# Side-chain swaps in a minibinder against a Lin1244/Lin1753-like domain

The surface covered by this binder is mostly helical, with nonpolar patches bordered by charged side chains. It belongs to a Lin1244/Lin1753-like N-terminal domain-containing protein from Eubacteriales, and the 83-residue minibinder lay against it mainly through two helices. All structures and changes in binding described here were computed, not measured.

Target sequence: MNKQTLIKNILTIYNKYGVTQEDIEPLIDGSVKDGYTYDRIYFFLQLAITDAYGLDFFWCTASQMAKAFGTSEERMLEIMKEVHDEVVKEEDLDKPFRVPVEVGEKFFMDKGDMVYD

Starting binder: MSEESAGGSDEVNAIILQLISYFVTFRKKAVKKGLLKKSKGKNIKRMFRILRKIMKKLGMDVDDEQMDEYEELLEEIVEELEQ

Backbone model:
């Protein structure tokens, strides 16, 4: 992923909630200077935006999560399922939770509603 | 993977501090735009639990006490911003 693709993906999803390029570009540039990849920045931006605007989930492919954490897609899918099952059990949830792992879990289960790499 | 300073690897600490910076930045922007924040901190606690589990399963050096301190710090900052 490059800077323009990252900005395009974020605005495609979140511009309707009032997120602008001016909101995100300084964070992107600062994070690149700190040595973060665009894939990691993309994941963190989604977490922060969904938190601030009270959104129930975000759109992230297993490939994008794998790149953000520096692992294979296969390993990331395995981890996401294990984490989901553990959290559901620990919190006694009767359905999948709706935080970022829920979006990853939902993607793993139904593979719909993707953004581009 | 070696442990470095007090409380986990420098990589894990840097990741969490960067994430906290993003959360604070967007919470401030939401407040300035007059958007109501509905979260009571539950999503933050669950999010940190999930991230901690992911990083541990990847073999990263995660110190639970340090992560608890970061979580408490973020919750305190968010509470102050929403007053």
């Amino acid at each position: 992923m490059n800077k323009q693709t990252l900005i395009k993906n974020i605005l495609t999803i979140y511009n309707k909630y009032g997120v602008t390029q001016e909101d995100i570009e300084p964070l992107i540039d600062g994070s690149v200077k700190d040595g973060y990849t665009y894939d990691r920045i993309y994941f963190f931006l989604q977490l922060a935006i969904t938190d601030a605007y009270g959104l129930d989930f975000f759109w992230c492919t297993a490939s994008q999560m794998a790149k953000a954490f520096g692992t294979s897609e296969e390993r990331m899918l395995e981890i996401m399922k294990e984490v989901h099952d553990e959290v559901v059990k620990e919190e006694d949830l009767d359905k999948p939770f709706r935080v970022p792992v829920e979006v990853g879990e939902k993607f793993f289960m139904d593979k719909g509603d993707m953004v581009y790499d | 993977m070696s442990e470095e300073s007090a409380g986990g690897s420098d990589e894990v600490n840097a990741i969490i501090l960067q994430l906290i910076s993003y959360f604070v930045t967007f919470r401030k922007k939401a407040v300035k735009k007059g958007l109501l924040k509905k979260s009571k901190g539950k999503n933050i606690k669950r999010m940190f639990r999930i991230l901690r589990k992911i990083m541990k399963k990847l073999g990263m050096d995660v110190d639970d006490e340090q992560m608890d301190e970061y979580e408490e710090l973020l919750e305190e900052i968010v509470e102050e911003l929403e007053q």

Each trial was built on the best design so far and compared with it. Residues belong to the binder unless marked as the target's.

## Trial 1: I50→V + I54→V

In the second helix, I50 rested on target V83 and F97, and I54 on target F69 and I79. Shortening both left predicted binding about the same, so the starting design stayed. V50 kept its partners while V54 met target M65, M76 and I79, suggesting that this patch accommodates smaller nonpolar groups.

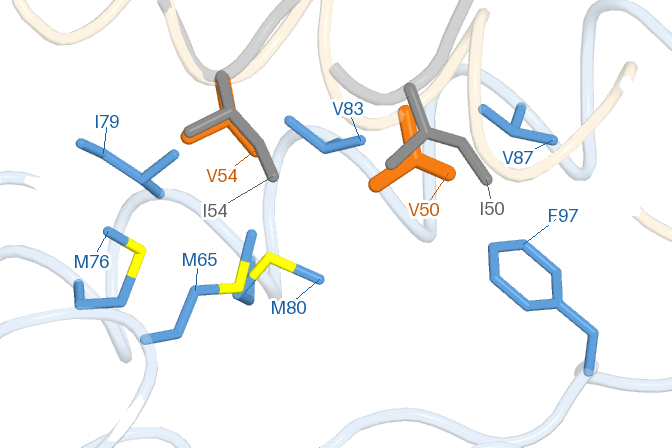
I50→V + I54→V near target M65, I79, V83 and F97, with old side chains gray, new ones orange and target residues blue. Dashes in these pictures mark polar contacts in a single prediction; the description keeps to bonds found in a majority of the models.

## Trial 2: L19→F + K37→M

L19, in the first helix, touched target F44 and L47; loop residue K37 had no steady partner. Predicted affinity hardly moved, and the pair was dropped. F19 reached the same residues as leucine, and M37 only grazed target A52.

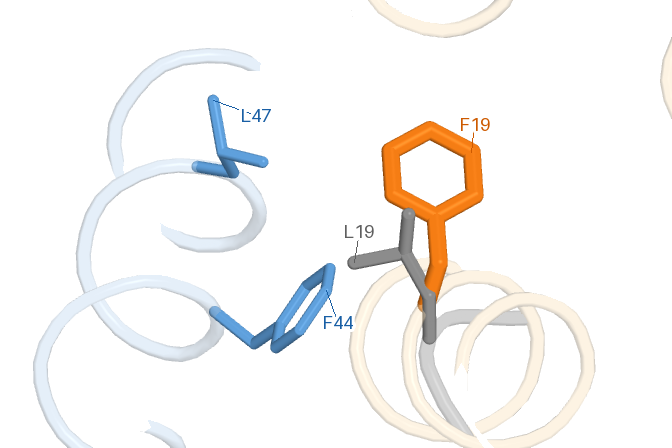
L19→F beside target F44 and L47.

## Trial 3: L58→V

L58, in the second helix, lay against target F69, T71 and I79. With valine, predicted binding was similar, and leucine stayed. V58 lost target T71 but retained the nonpolar partners, which may matter more.

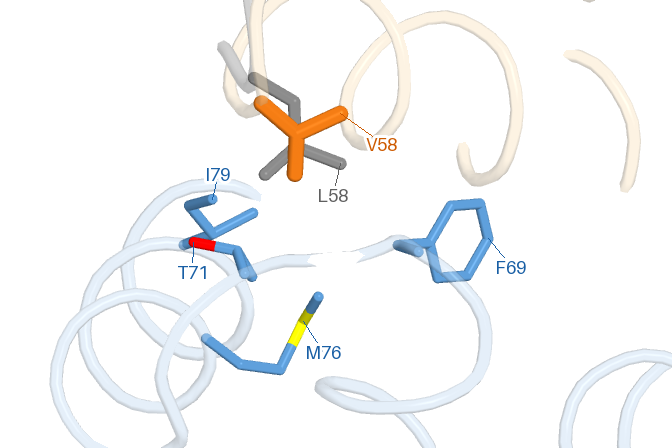
L58→V near target F69, T71 and I79.

## Trial 4: F26→W

F26, in the first helix, nestled among target I24, L27, L45, A48 and I49. Tryptophan made no clear difference to predicted affinity and was set aside. Its larger ring also reached target V19 and D23, but Q18 lost its hydrogen bond to target S31, possibly offsetting any gain.

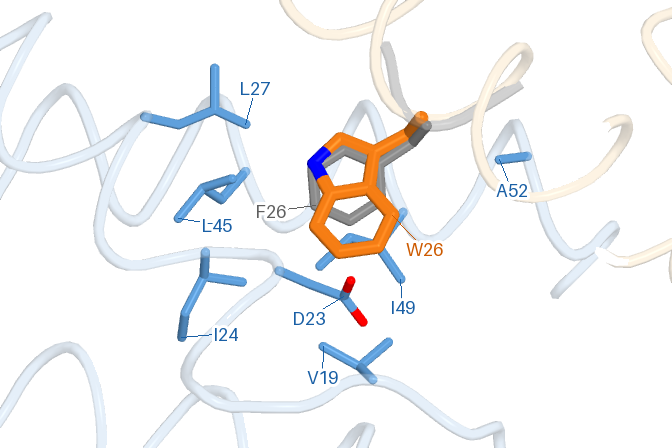
F26→W among target V19, I24, L27 and I49.

## Trial 5: L19→K + K37→P

L19 covered target F44 and L47, while K37 lacked a stable contact. Predicted binding was weaker, and the swaps were discarded. The binder shifted, I15 left target R40 and F44, and P37 met target A52. K19 put positive charge near target R40, a plausible source of repulsion, although proline's constraint on the loop could also have contributed.

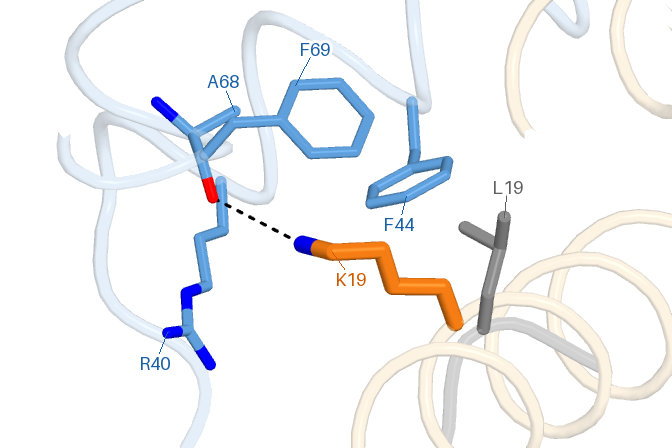
L19→K near target R40 and F44, with the old binder overlaid on the new pose.

## Trial 6: R46→V

R46, in the second helix, formed a salt bridge with target E91. Replacing it left predicted affinity essentially unchanged, and arginine remained. V46 found no steady partner, so the bridge seemed dispensable, perhaps because R49 also paired with that glutamate.

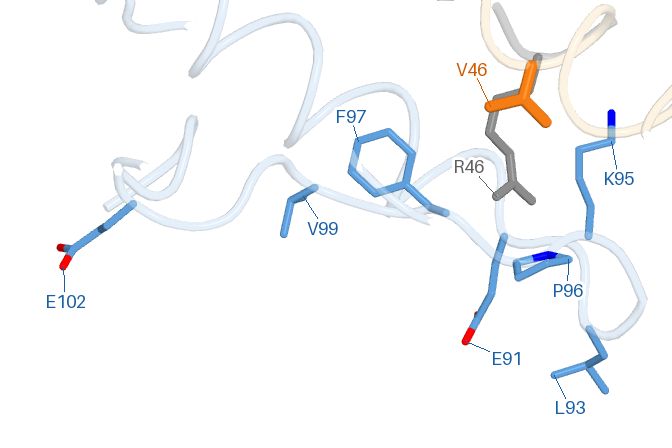
R46→V near target E91, L93 and F97.

## Trial 7: A14→G + L35→H

A14, in the first helix, made a backbone hydrogen bond to target Y36, and loop residue L35 touched target Y53. Predicted binding held level, and neither swap was adopted. Both interactions survived, as might be expected: glycine retains the backbone groups, and histidine can lie against an aromatic ring.

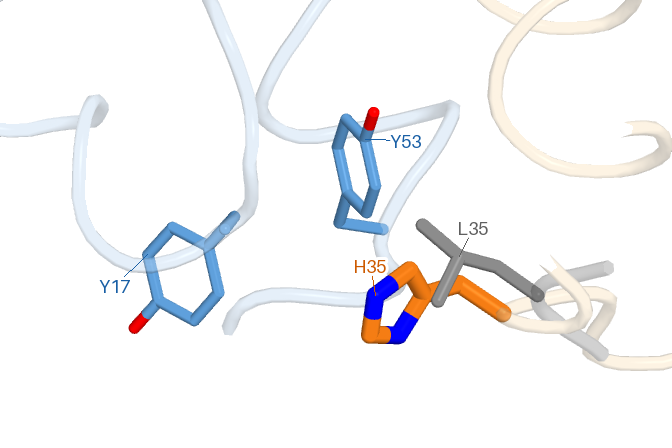
L35→H near target Y17 and Y53.

## Trial 8: I15→Y + L51→K

I15, in the first helix, contacted target R40 and F44; L51, in the second, contacted target F43 and L47. Predicted affinity decreased sharply, and the pair was rejected. Y15 kept its partners, but K51 merely brushed target F69, and A14 lost its hydrogen bond. Putting charge in place of nonpolar packing was a likely cost, though the bulkier tyrosine may share the blame.

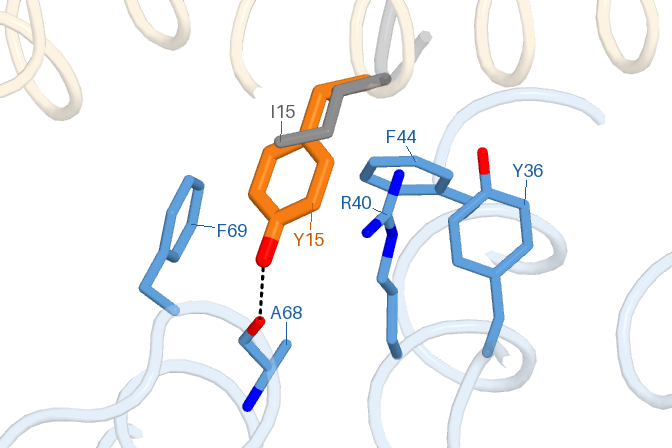
I15→Y near target Y36, R40 and F44.

## Trial 9: E11→Y + M55→I

E11 lightly touched target R40, as M55 did target F69. There was little change in predicted binding, so both original residues stayed. Y11 hydrogen-bonded to target R40 and I55 remained peripheral; the new bond may have been too exposed to add much.

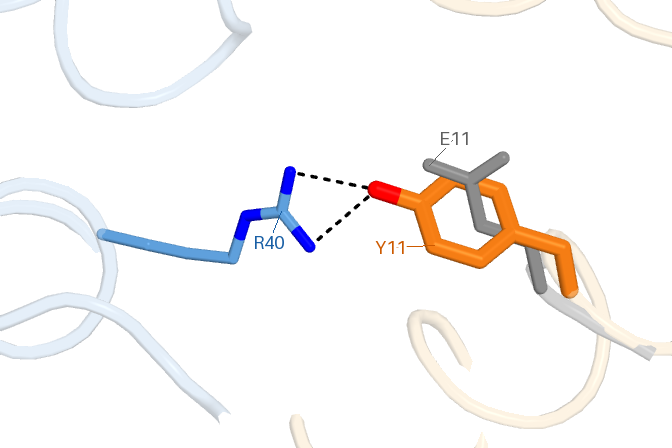
E11→Y beside target R40.

## Trial 10: Y22→L + F26→M

Y22, in the first helix, lay on target L27, F44 and L45 and hydrogen-bonded to target S31, while F26 filled the neighboring nonpolar patch. Predicted affinity was comparable, and the pair was not kept. L22 still covered target L27 and F44, and M26 retained most of phenylalanine's partners, suggesting that neither ring was essential.

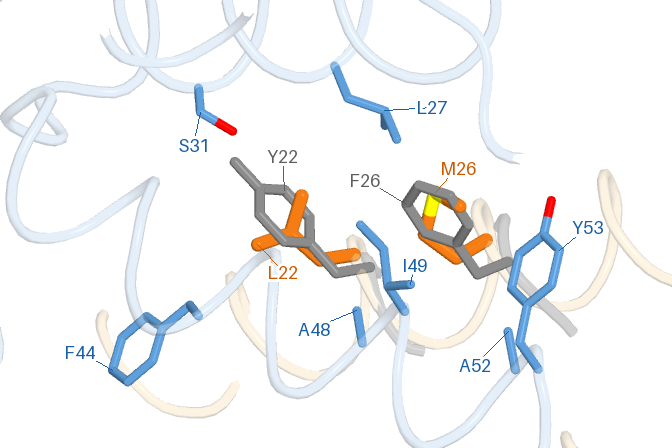
Y22→L + F26→M near target L27, S31, F44 and I49.

## Trial 11: Y22→E + R27→Y

Y22 linked target S31 with the nonpolar surface, and R27 formed a salt bridge with target D51. The swaps weakened predicted binding and were abandoned. In a shifted pose, E22 paired with target R40 and Y27 touched target A48, while A14 and I15 lost contacts. Glutamate probably suited the nonpolar site poorly, but the loss of R27 could also have mattered.

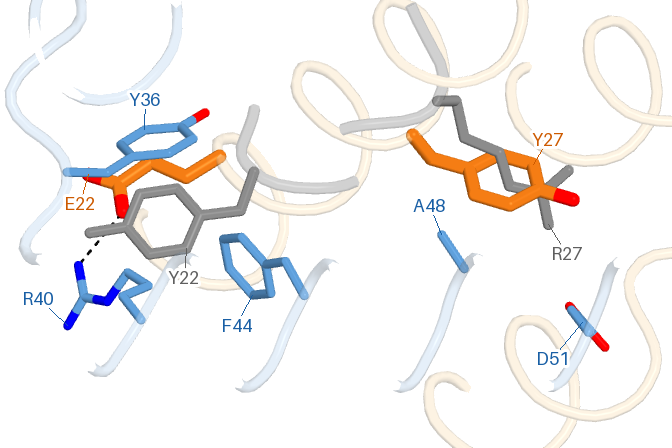
Y22→E + R27→Y near target R40, F44, A48 and D51, with the old binder overlaid on the new pose.

## Trial 12: K53→L

K53, in the second helix, lay along target V83 and V87 and formed salt bridges with target E86 and E90. Predicted affinity barely changed, and lysine stayed. L53 touched only target V83, so those bridges apparently offered little net benefit, as is common where water competes for charges.

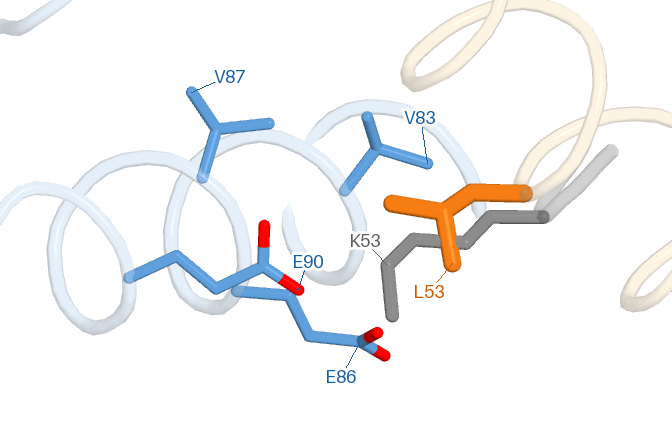
K53→L near target V83, E86, V87 and E90.

## Trial 13: Q18→L

Q18, in the first helix, hydrogen-bonded to target S31 and leaned on target Y36. With leucine, predicted binding was stronger, and this became the best design so far. L18 gave up the hydrogen bond but nestled against target Y36, R40 and F44. Covering these aromatic rings with a nonpolar group was probably worth more than the polar contact.

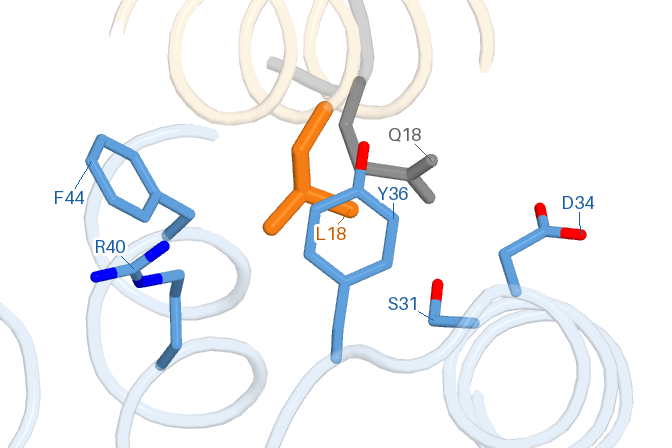
Q18→L near target S31, Y36, R40 and F44.

## Trial 14: R46→K + M60→L

In the L18 design, R46 paired with target E91 and touched target L93, while loop residue M60 grazed target F69. Predicted affinity stayed about level, and the swaps were left behind. Neither new residue held a steady contact, again suggesting that position 46 contributed little.

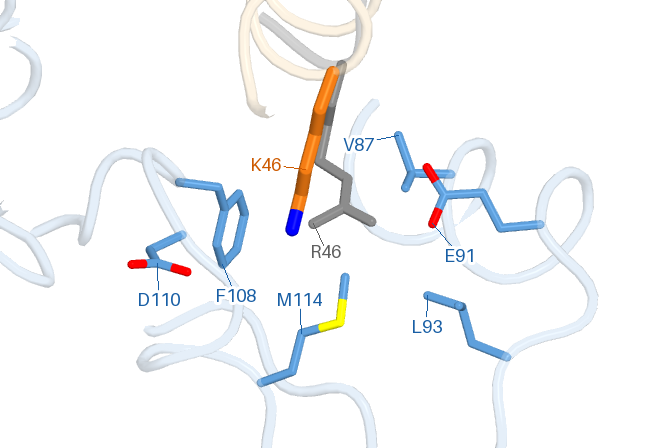
R46→K near target V87, E91 and L93.

## Trial 15: F26→M + N43→K

F26 sat among target D23, I24, L27, L45, A48 and I49; N43, in the second helix, had no steady partner. Predicted affinity increased, and both swaps joined L18 in the best design so far. M26 traded target L45 and A48 for target V19 and Y53. K43 formed a salt bridge with target D56 and a hydrogen bond to the backbone of target L55. Flexible packing, the new polar contacts or both could explain the gain, since neither swap was tried alone.

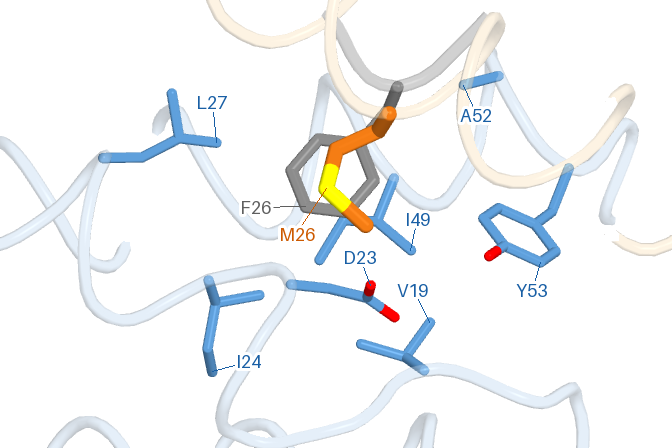
F26→M among target V19, I24, L27, I49 and Y53.

## Trial 16: F23→I + M55→L

F23, in the first helix, now rested on target D51 and A52, and M55 skimmed target F69. No clear change in predicted binding followed, so the pair was dropped. I23 met target A48 and L55 settled against target F69, but M26 lost some packing, so gains and losses may have balanced.

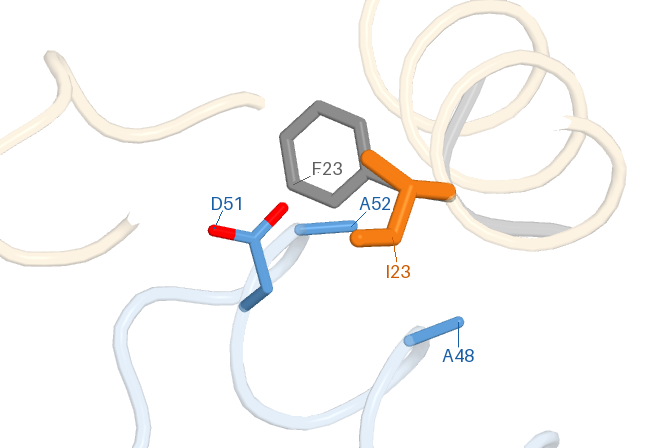
F23→I near target A48, D51 and A52.

## Trial 17: T25→A + K53→L

T25, in the first helix, touched target L27, and K53 still paired with target E86 and E90. Predicted affinity was much as before, and neither swap was retained. A25 still reached target L27, while L53 kept only target V83, reinforcing the inference that lysine's charge was optional.

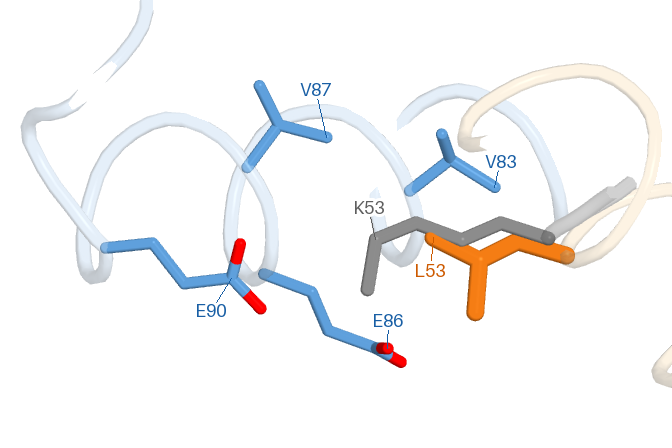
K53→L beside target V83, E86, V87 and E90.

## Trial 18: I44→L

I44, in the second helix, had no lasting target contact. Leucine left predicted binding about the same and was not adopted. L44 touched target D51, but a nonpolar side chain probably gains little from an aspartate.

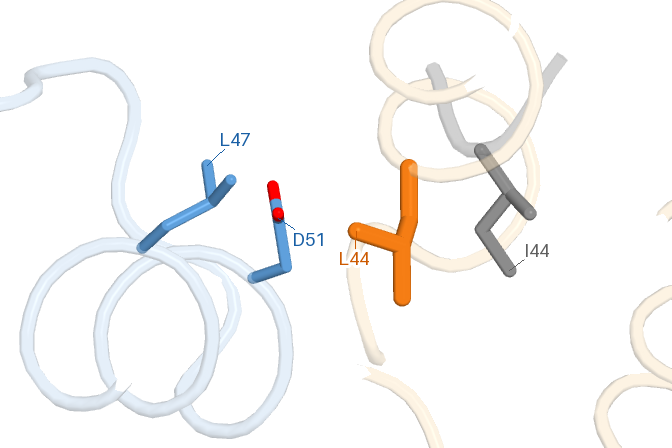
I44→L near target L47 and D51.

## What the predictions favor

The best design overall carried Q18→L + F26→M + N43→K. Its interface was modelled with confidence, and its predicted binding was far stronger than the starting design's.

Final binder: MSEESAGGSDEVNAIILLLISYFVTMRKKAVKKGLLKKSKGKKIKRMFRILRKIMKKLGMDVDDEQMDEYEELLEEIVEELEQ

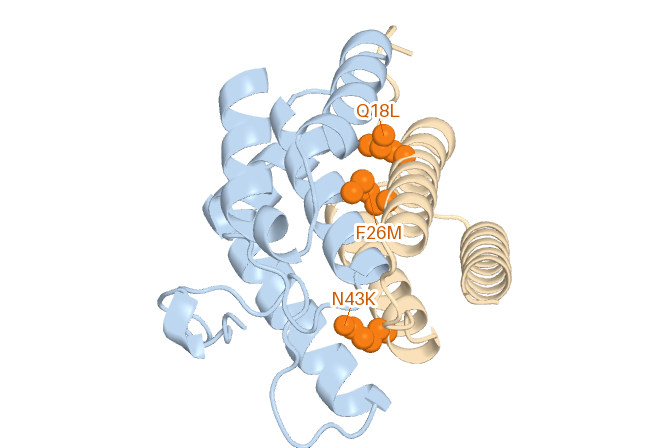
The final complex, with the target pale blue, the binder pale orange and the changed side chains as orange spheres.

The predictions favor a largely nonpolar face on the first helix, with I15, L18, L19, Y22 and M26 covering the surface around target Y36, F44, L27 and I49. Leucine at 18 was the only gain traced to a single swap. Extra bulk at 19 or 26 brought no clear benefit.

On the second helix, the models favor nonpolar residues at 50, 51, 54 and 58, facing target V83, F97, L47, F69 and I79; valine sufficed at 50, 54 and 58. Lysine at 43, opposite target D56, was favored together with M26, whereas the salt bridges from 46 and 53 were each dispensable.

The main thing to avoid appears to be charge within the nonpolar face. Every design with weaker predicted binding placed a charged residue at 19, 22 or 51, although each also carried a second swap.